Editing a minibinder against a Bacillaceae phage integrase family protein

Target, possibly a single domain of the integrase: MTRDAIKVILEQPPKTKIGIRDRFFMIFLYGTGARVSEALNVRLKDIEIATKDPFVRILGKGNKPRCVPLLDITVENLDYYLSVYHPNGLPEDYLFYTVIKGTKDCMSVANAERFIKKYGEAARKTCSQVPENVYPHLFRHSFGAHLYRMGFPLPVIAKLLDHESLETTEIYAQTDTEMINAAFREVEESLQSQNPLELKEKKWKLADEETLAKLYGLK

Starting minibinder, 90 residues: QKYKFSNFNPIEFIEENGFSQKDLFNKKKLKKIAKVLKKEYKKIKKAAKEQKDDGDDDFSEEEYKEYLSEFRLFSRIVRFLADPEGFMSQ

Modelled complex:
């Protein structure tokens, strides 16, 4: 998704309490590249905003934590959201929740998918850049594309979004220019065609190929 | 010359400072890039204050905020990649 399409989608939630949550949930997905299930498991204690370099700790698949630096716009919207949804919040509280019959309850993946699709459909009425079917992984893909347009190499983006260890930095540091350029060409082709990313096994170590596929939500 | 706050381009910036995109894979280079970014941050803040105080017709608060946001994101990622333990323990 383009940045303009995301901006129009983020204008669709009403200025109700539920709309404030739904809007910030989409901002959080875009600002962190989190999977929907990962975002729903974030607790207040996982967020570090009282530092010069704000970040969030996200538990990925297999309970492997990663650190995601936060955008300034994400922090600003987080402060507003917390004032509305967590005025007396505790460290163990989930960042995102729903209220059913006066009781806080975990927000479901299906609920998030439903409101994201609804707002995407509404946004498409005024912005042709919005895809016909908007779903949570498009925000993660859009965050990765944002980092790519900033000029970060794909292996670096893969590390930020779903790396298993810090050792992947050493692998990337040993990668020659030809392999890096080939990886960029494959991603540029995939972004244009929306095809799955596949790296030739011979040019990259096998571990890096799966990391790149995960970046684009392909596995 | 006058600082322009349209479209921060991180790769152009590091290349102007003697680095390349490949250096984003190297911890020693990342630490050097982080130092250059720290100095540039001070220049950005100073330049914006001067242009705003001087009433520069070309100065846009919205462009400046967007430029600064992209610059800070890039800087935070560089600092994280250079020293993940130090980043998380601050």
């Amino acid at each position: 998704m383009t940045r303009d399409a995301i901006k129009v989608i983020l204008e669709q939630p009403p200025k109700t309490k539920i709309g404030i949550r739904d809007r910030f949930f989409m901002i959080f997905l875009y600002g962190t590249g989190a999977r929907v299930s990962e975002a729903l498991n974030v607790r207040l204690k996982d967020i570090e905003i009282a530092t010069k370099d704000p970040f969030v700790r996200i538990l990925g698949k297999g309970n492997k934590p990663r650190c995601v630096p936060l955008l300034d716009i994400t922090v600003e919207n987080l402060d507003y959201y917390l004032s509305v949804y967590h005025p007396n919040g505790l460290p163990e509280d989930y960042l995102f929740y729903t209220v059913i019959k006066g009781t806080k309850d975990c927000m479901s993946v299906a609920n998030a998918e439903r409101f994201i699709k609804k707002y995407g459909e509404a946004a498409r009425k005024t912005c042709s850049q919005v895809p016909e079917n908007v779903y949570p992984h498009l925000f993660r893909h859009s965050f990765g594309a944002h980092l790519y347009r900033m000029g970060f190499p794909l292996p670096v983006i893969a590390k930020l979004l779903d790396h298993e260890s810090l050792e992947t930095t050493e692998i990337y540091a040993q990668t020659d220019t030809e392999m890096i350029n080939a990886a960029f060409r494959e991603v540029e082709e995939s972004l244009q065609s929306q095809n799955p990313l596949e790296l030739k096994e011979k040019k990259w170590k096998l571990a890096d190929e799966e990391t790149l596929a995960k970046l684009y939500g392909l596995k | 010359q006058k600082y322009k706050f349209s479209n921060f381009n991180p790769i152009e910036f590091i290349e102007e400072n003697g680095f390349s995109q490949k250096d984003l894979f190297n911890k020693k280079k990342l630490k050097k890039i982080a130092k250059v970014l720290k100095k540039e941050y001070k220049k950005i803040k100073k330049a914006a204050k001067e242009q705003k105080d001087d009433g520069d017709d070309d100065f846009s608060e919205e462009e400046y905020k967007e430029y600064l946001s992209e610059f800070r994101l890039f800087s935070r990622i560089v600092r994280f990649l250079a020293d993940p333990e130090g980043f998380m323990s601050q």

All structures here were predicted, and every statement about binding rests on computed assessments of those structures rather than on measurement.

The site on the target combined a hydrophobic surface with an acidic edge. Target M150, F152, P153, V156 and L160 made one part of that surface, and the strand residues F55, C67 and P69 made another. The binder's helix 4 lay across it, presenting L73, F74, I77, F80 and L81, while R72, R76 and R79 on the same helix paired with the target's acidic D53 and D72. Binder helices 1 and 2 met the region around target G151 and P153, and helix 5 covered the strands.

1. Predicted affinity for the target after P10F was essentially unchanged. In binder helix 1, proline had rested against target M150, whereas phenylalanine reached F152. Binder F74 picked up target L147, but binder L73 lost M150 and binder E66 lost its salt bridge to target R3. The ring seemed to trade one set of contacts for another, and the starting design remained the current lead.

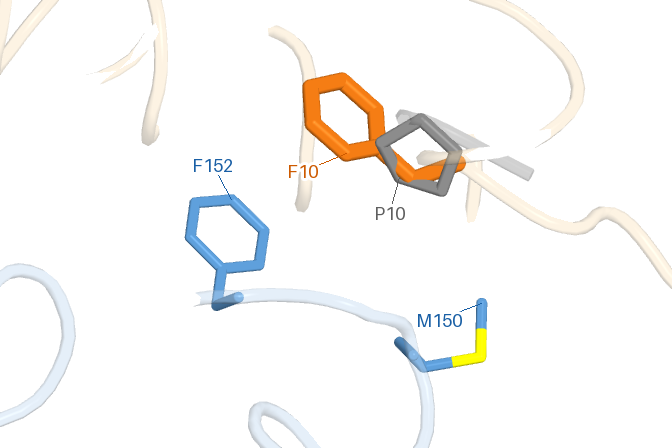
P10F beside target M150 and F152, with the old side chain in gray, the new one in orange and target residues in blue. In every panel, a dashed line is a polar contact in that particular model; some don't hold up in repeat predictions, and the text doesn't count them.

2. The computed outcome of E70M/P84E for engagement of the target was a loss. Binder E70 in helix 4 had made a salt bridge to target R3 and a hydrogen bond to H146, while P84 in helix 5 had only grazed target L166. The variant could not be placed reliably. Removing the carboxylate or putting a charge near a leucine could each have hurt, but the edits were not tested separately. Both were dropped.

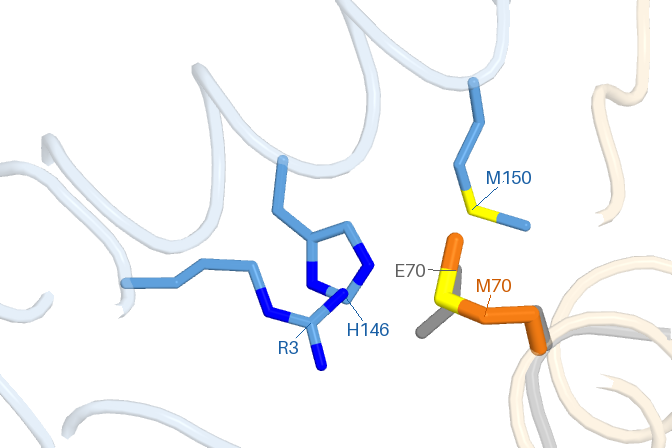
E70M, with the variant overlaid on the earlier design's pose, near target R3, H146 and M150.

3. The Q21S variant, modelled with the target, seemed no different as a binder. Glutamine in helix 2 had hydrogen bonded to the backbone of target G151 and touched F184. The shorter serine made no lasting contact, and binder K27 also left target T169. Those interactions appeared dispensable, but the edit offered no advantage and was not kept.

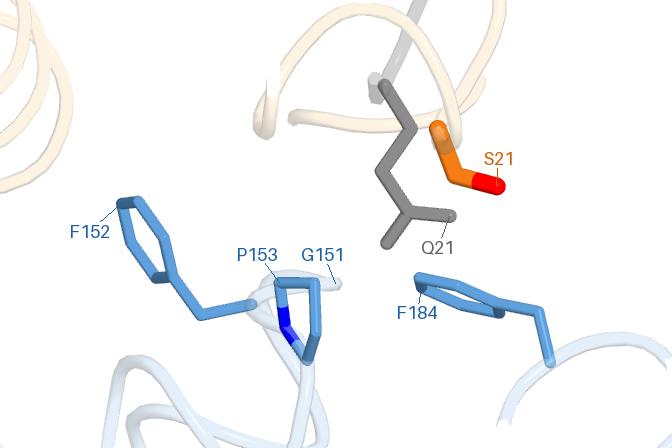
Q21S with target G151, F152, P153 and F184.

4. Predicted affinity after F80I was reduced. The phenylalanine in binder helix 4 had spanned target C67, P69 and L160, linking the two parts of the hydrophobic surface. No dependable binding geometry emerged with isoleucine. It is also hydrophobic, but its shorter, branched shape probably could not cover the same span, so F80 stayed.

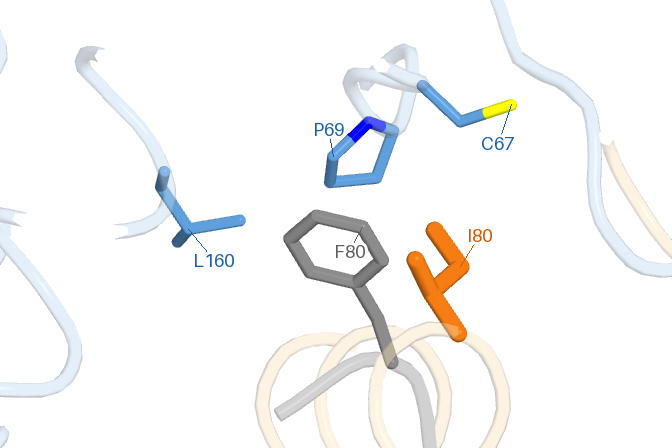
F80I with target C67, P69 and L160.

5. The computed outcome of R76F was a large loss. Binder R76 had formed salt bridges from helix 4 to target D53 and D72, hydrogen bonded to the L70 backbone and lain against D53 and P54. The variant's position on the target was uncertain. Phenylalanine has neither a charge nor a side-chain hydrogen bond donor, which likely made it a poor match for this acidic edge. The current lead kept its arginine.

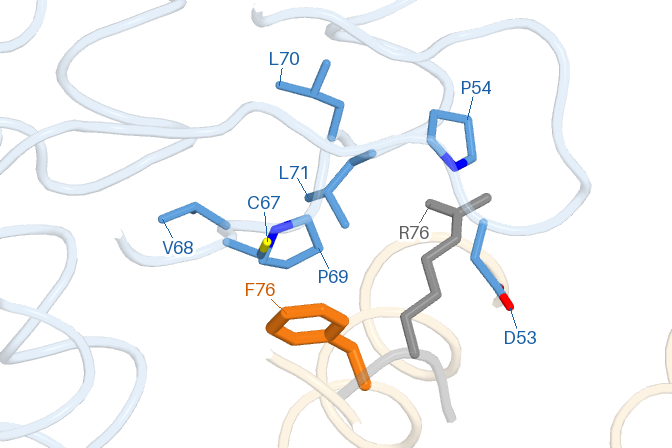
R76F among target residues including D53, P54, P69 and L70.

6. The modelled Q21L variant was seemingly a weaker binder and was set aside. Leucine could not supply glutamine's hydrogen bond to target G151, yet serine had given up that bond without penalty. A bulky nonpolar group may therefore have been the problem at this helix 2 position, although the model gave no trustworthy contacts to confirm it.

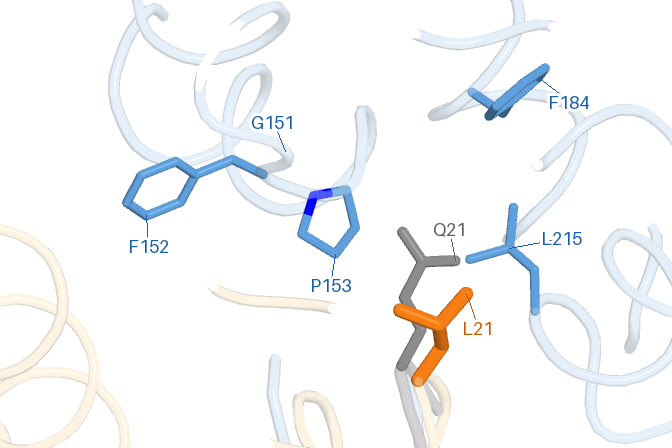
Q21L with target G151, F152, P153, F184 and L215.

7. Expected affinity after Q90N was about the same. The binder's terminal glutamine had touched target T51 and hydrogen bonded to the D53 backbone, and the shorter asparagine only brushed them. Elsewhere, binder I77 gained target L147 and binder V78 gained F152, while the losses included the salt bridge from binder R76 to target D53. These shifts may have cancelled out, and Q90 was retained.

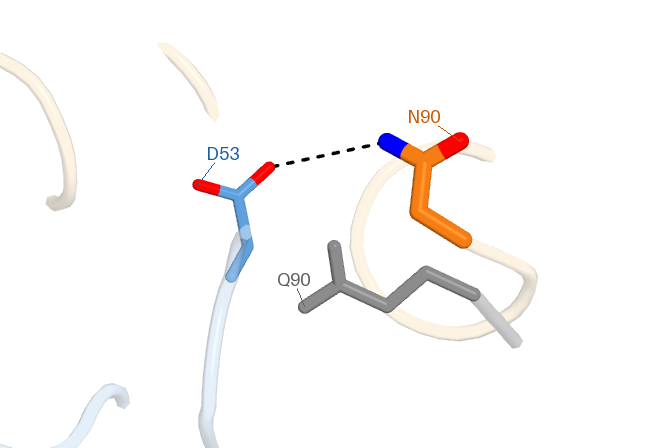
Q90N near target D53, with the old binder overlaid on the new pose.

8. The predicted outcome of L73M for engagement of the target was an improvement. Leucine in helix 4 had contacted target L71 and M150. Methionine kept both and also reached F143, H146 and L147, plausibly because its longer, unbranched chain could follow the surface further. Binder V78 gained target F152, binder R76 shifted its packing from target P54 to P69, and binder K27 lost T169. This variant became the current lead.

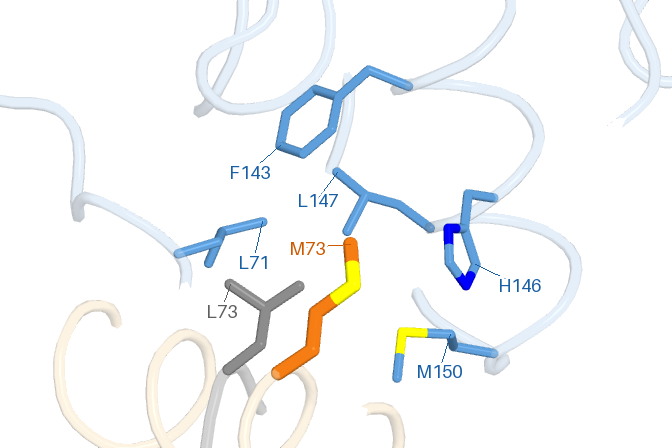
L73M with target L71, F143, H146, L147 and M150.

9. The P10G/M73A variant, modelled in the complex, was seemingly a stronger binder than the current lead and replaced it. Binder G10 made a backbone-to-backbone hydrogen bond with target M150, where proline had only packed. Glycine has the amide hydrogen that proline lacks and allows a close approach. Alanine at 73 gave up methionine's reach, just skimming target L71 and M150, while binder R76 gained packing against target D53 and P54. The new hydrogen bond may have helped, or smaller side chains may have let the binder sit closer, but neither edit could be credited alone.

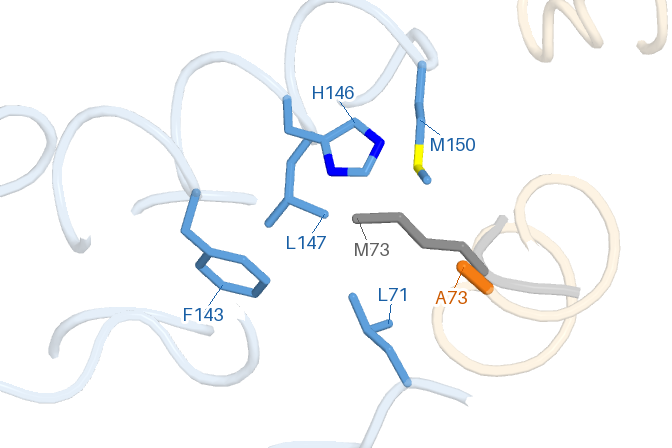
M73A with target L71, F143, H146, L147 and M150.

10. Predicted affinity after F25M improved. In binder helix 2, methionine kept the ring's contacts with target P153, P155 and Y172 but lost V156 and I180, so local packing did not explain the gain. Further away, binder R76 added a hydrogen bond to the backbone of target K52, and binder F80 and P84 both settled against target L166. A more flexible side chain may have eased the seating of the whole binder. F25M joined G10 and A73 in the current lead.

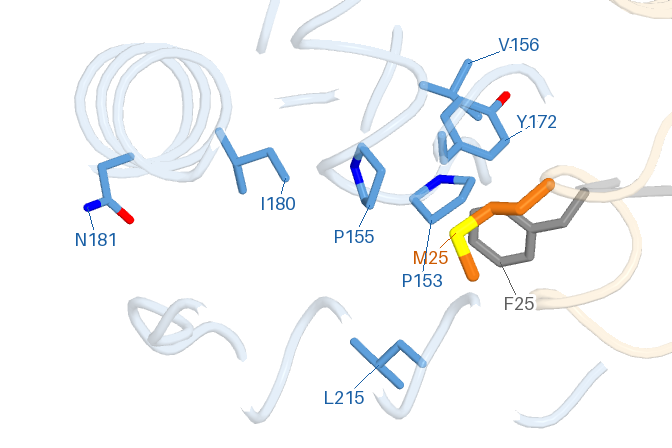
F25M among target residues including P153, P155, V156, Y172 and I180.

11. The computed outcome of K65R was no real change. Neither residue held a steady contact with the target from this part of helix 4, and the positive charge was conserved. Hydrogen bonds from binder R76 to target K52 and from binder Q90 to target T51 disappeared at no evident cost. The edit was not carried forward.

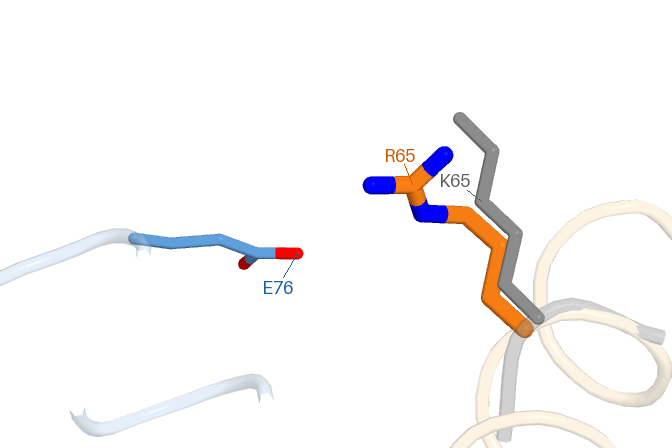
K65R with target E76.

12. The modelled S75A variant seemed to bind much like the current lead, which stayed in place. Alanine generally suits a helix, but this helix 4 position did not engage the target with either side chain. Binder R72 lost its packing against target D72, and binder R76 lost its bond to the target K52 backbone, apparently with little effect.

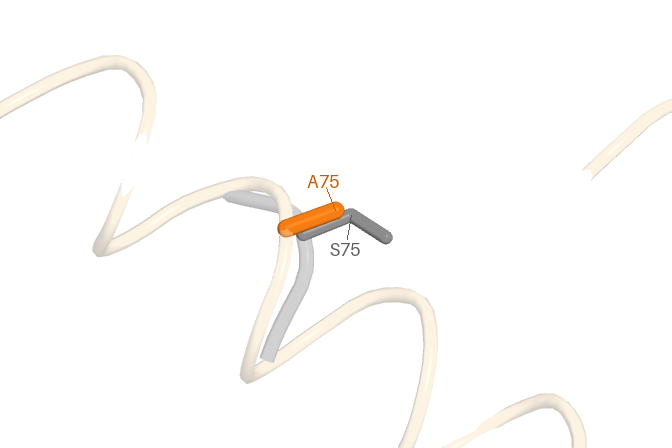
S75A, with no target residue near enough to be drawn.

13. Expected affinity after Y41E was unchanged. Replacing an aromatic ring with an acid is a substantial chemical change, but this position in binder helix 3 lay off the interface before and after. Only the packing of binder R72 against target D72 was lost, and Y41 was retained.

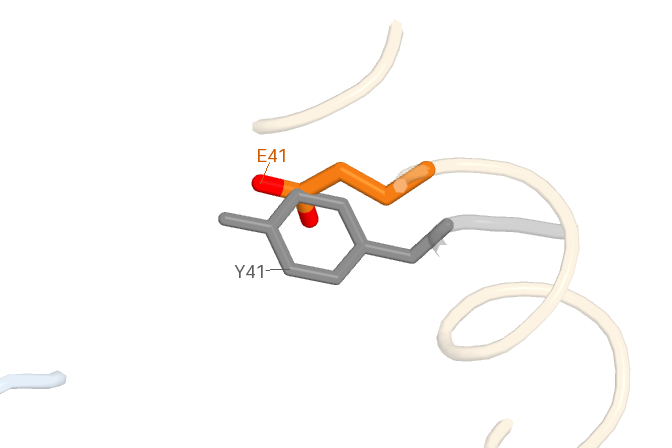
Y41E, with no target residue within drawing distance.

14. For engagement of the target, the predicted outcome of E15K was no change. The charge reversal in binder helix 1 had no stable target partner in either form. The backbone hydrogen bond between binder G10 and target M150 was lost, which suggested that this bond alone did not account for the gain in trial 9. The edit was not kept.

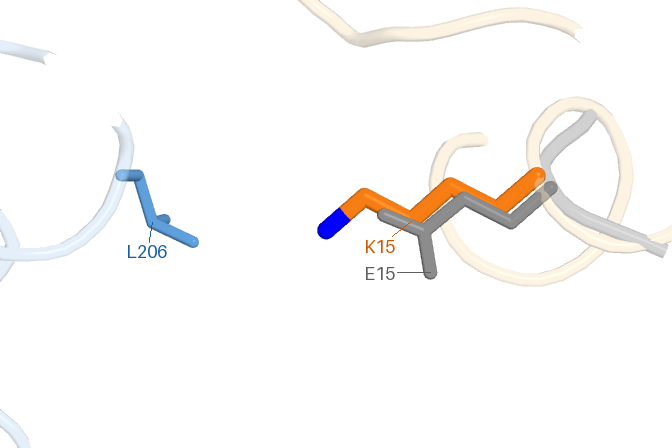
E15K with target L206.

15. The E70D/F80W variant, modelled with the target, was seemingly a far weaker binder and was discarded. Binder D70 kept the hydrogen bond to target H146 and formed a salt bridge with R3. Binder W80 held target P69 and L160 but exchanged C67 and L166 for K159. Elsewhere, binder E66 paired with target K7, binder A73 gained L71, and binder R76 lost its bond to K52. The contacts did not readily explain so large a drop. Tryptophan may have been too bulky, or aspartate may have strained helix 4, but neither edit was isolated.

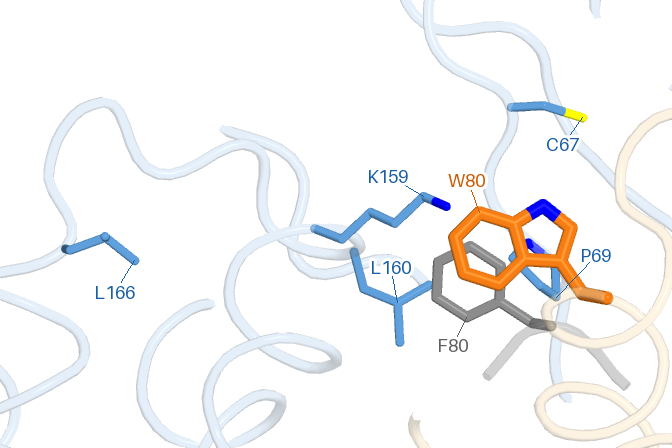
F80W with target C67, P69, K159, L160 and L166.

16. Predicted affinity after F80Y was about the same. Tyrosine preserved the packing against target C67, P69 and L160 but lost L166, while binder I77 gained target P69. Taken with the isoleucine result, this suggested that a six-membered aromatic ring fitted the site, with the hydroxyl tolerated but adding nothing. F80 stayed.

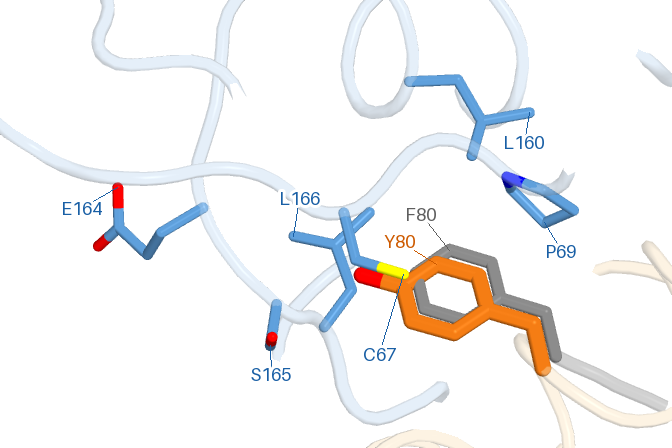
F80Y with target C67, P69, L160, E164, S165 and L166.

The best design overall came from trial 10. It carried P10G/F25M/L73A relative to the start and was predicted to bind far better, with a confidently modelled interface.

Final sequence: QKYKFSNFNGIEFIEENGFSQKDLMNKKKLKKIAKVLKKEYKKIKKAAKEQKDDGDDDFSEEEYKEYLSEFRAFSRIVRFLADPEGFMSQ

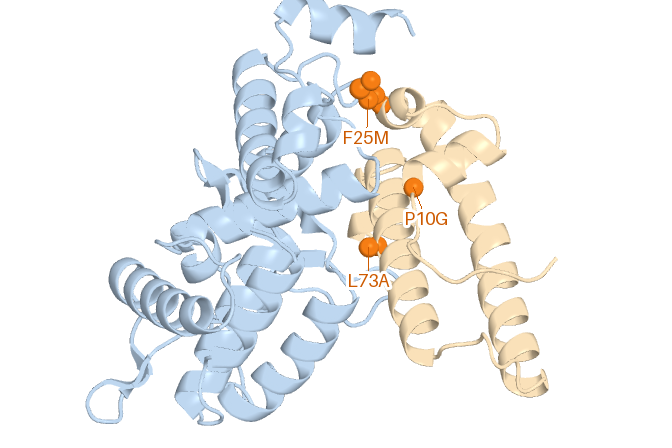
The whole final complex, with the target in pale blue, the binder in pale orange and side chains that differ from the start as orange spheres.

Overall, the predictions favored a helix that brought positive charge to the target's acidic edge and hydrophobic side chains to the surface beside it. The clearest preferences were arginine at binder position 76, between target D53 and D72, and phenylalanine or tyrosine at 80, over target C67, P69 and L160. Binder R72 and R79 added salt bridges, L24, F74, I77, V78 and L81 gathered around target F152, and binder F87 and M88 covered target F55 and C67, although none of these was edited.

Around that core, the models favored methionine at binder position 25 and the small pair G10 and A73 against target M150. With proline still at 10, methionine had done better than leucine at 73. Binder position 21 accepted polar glutamine or serine, and E70 was the safer choice facing target H146, since both paired edits that replaced it fared worse. The predictions argued against phenylalanine at 76, isoleucine at 80, leucine at 21 and the combinations E70M/P84E and E70D/F80W, and they gave no reward for the edits away from the interface at 15, 41, 65 and 75.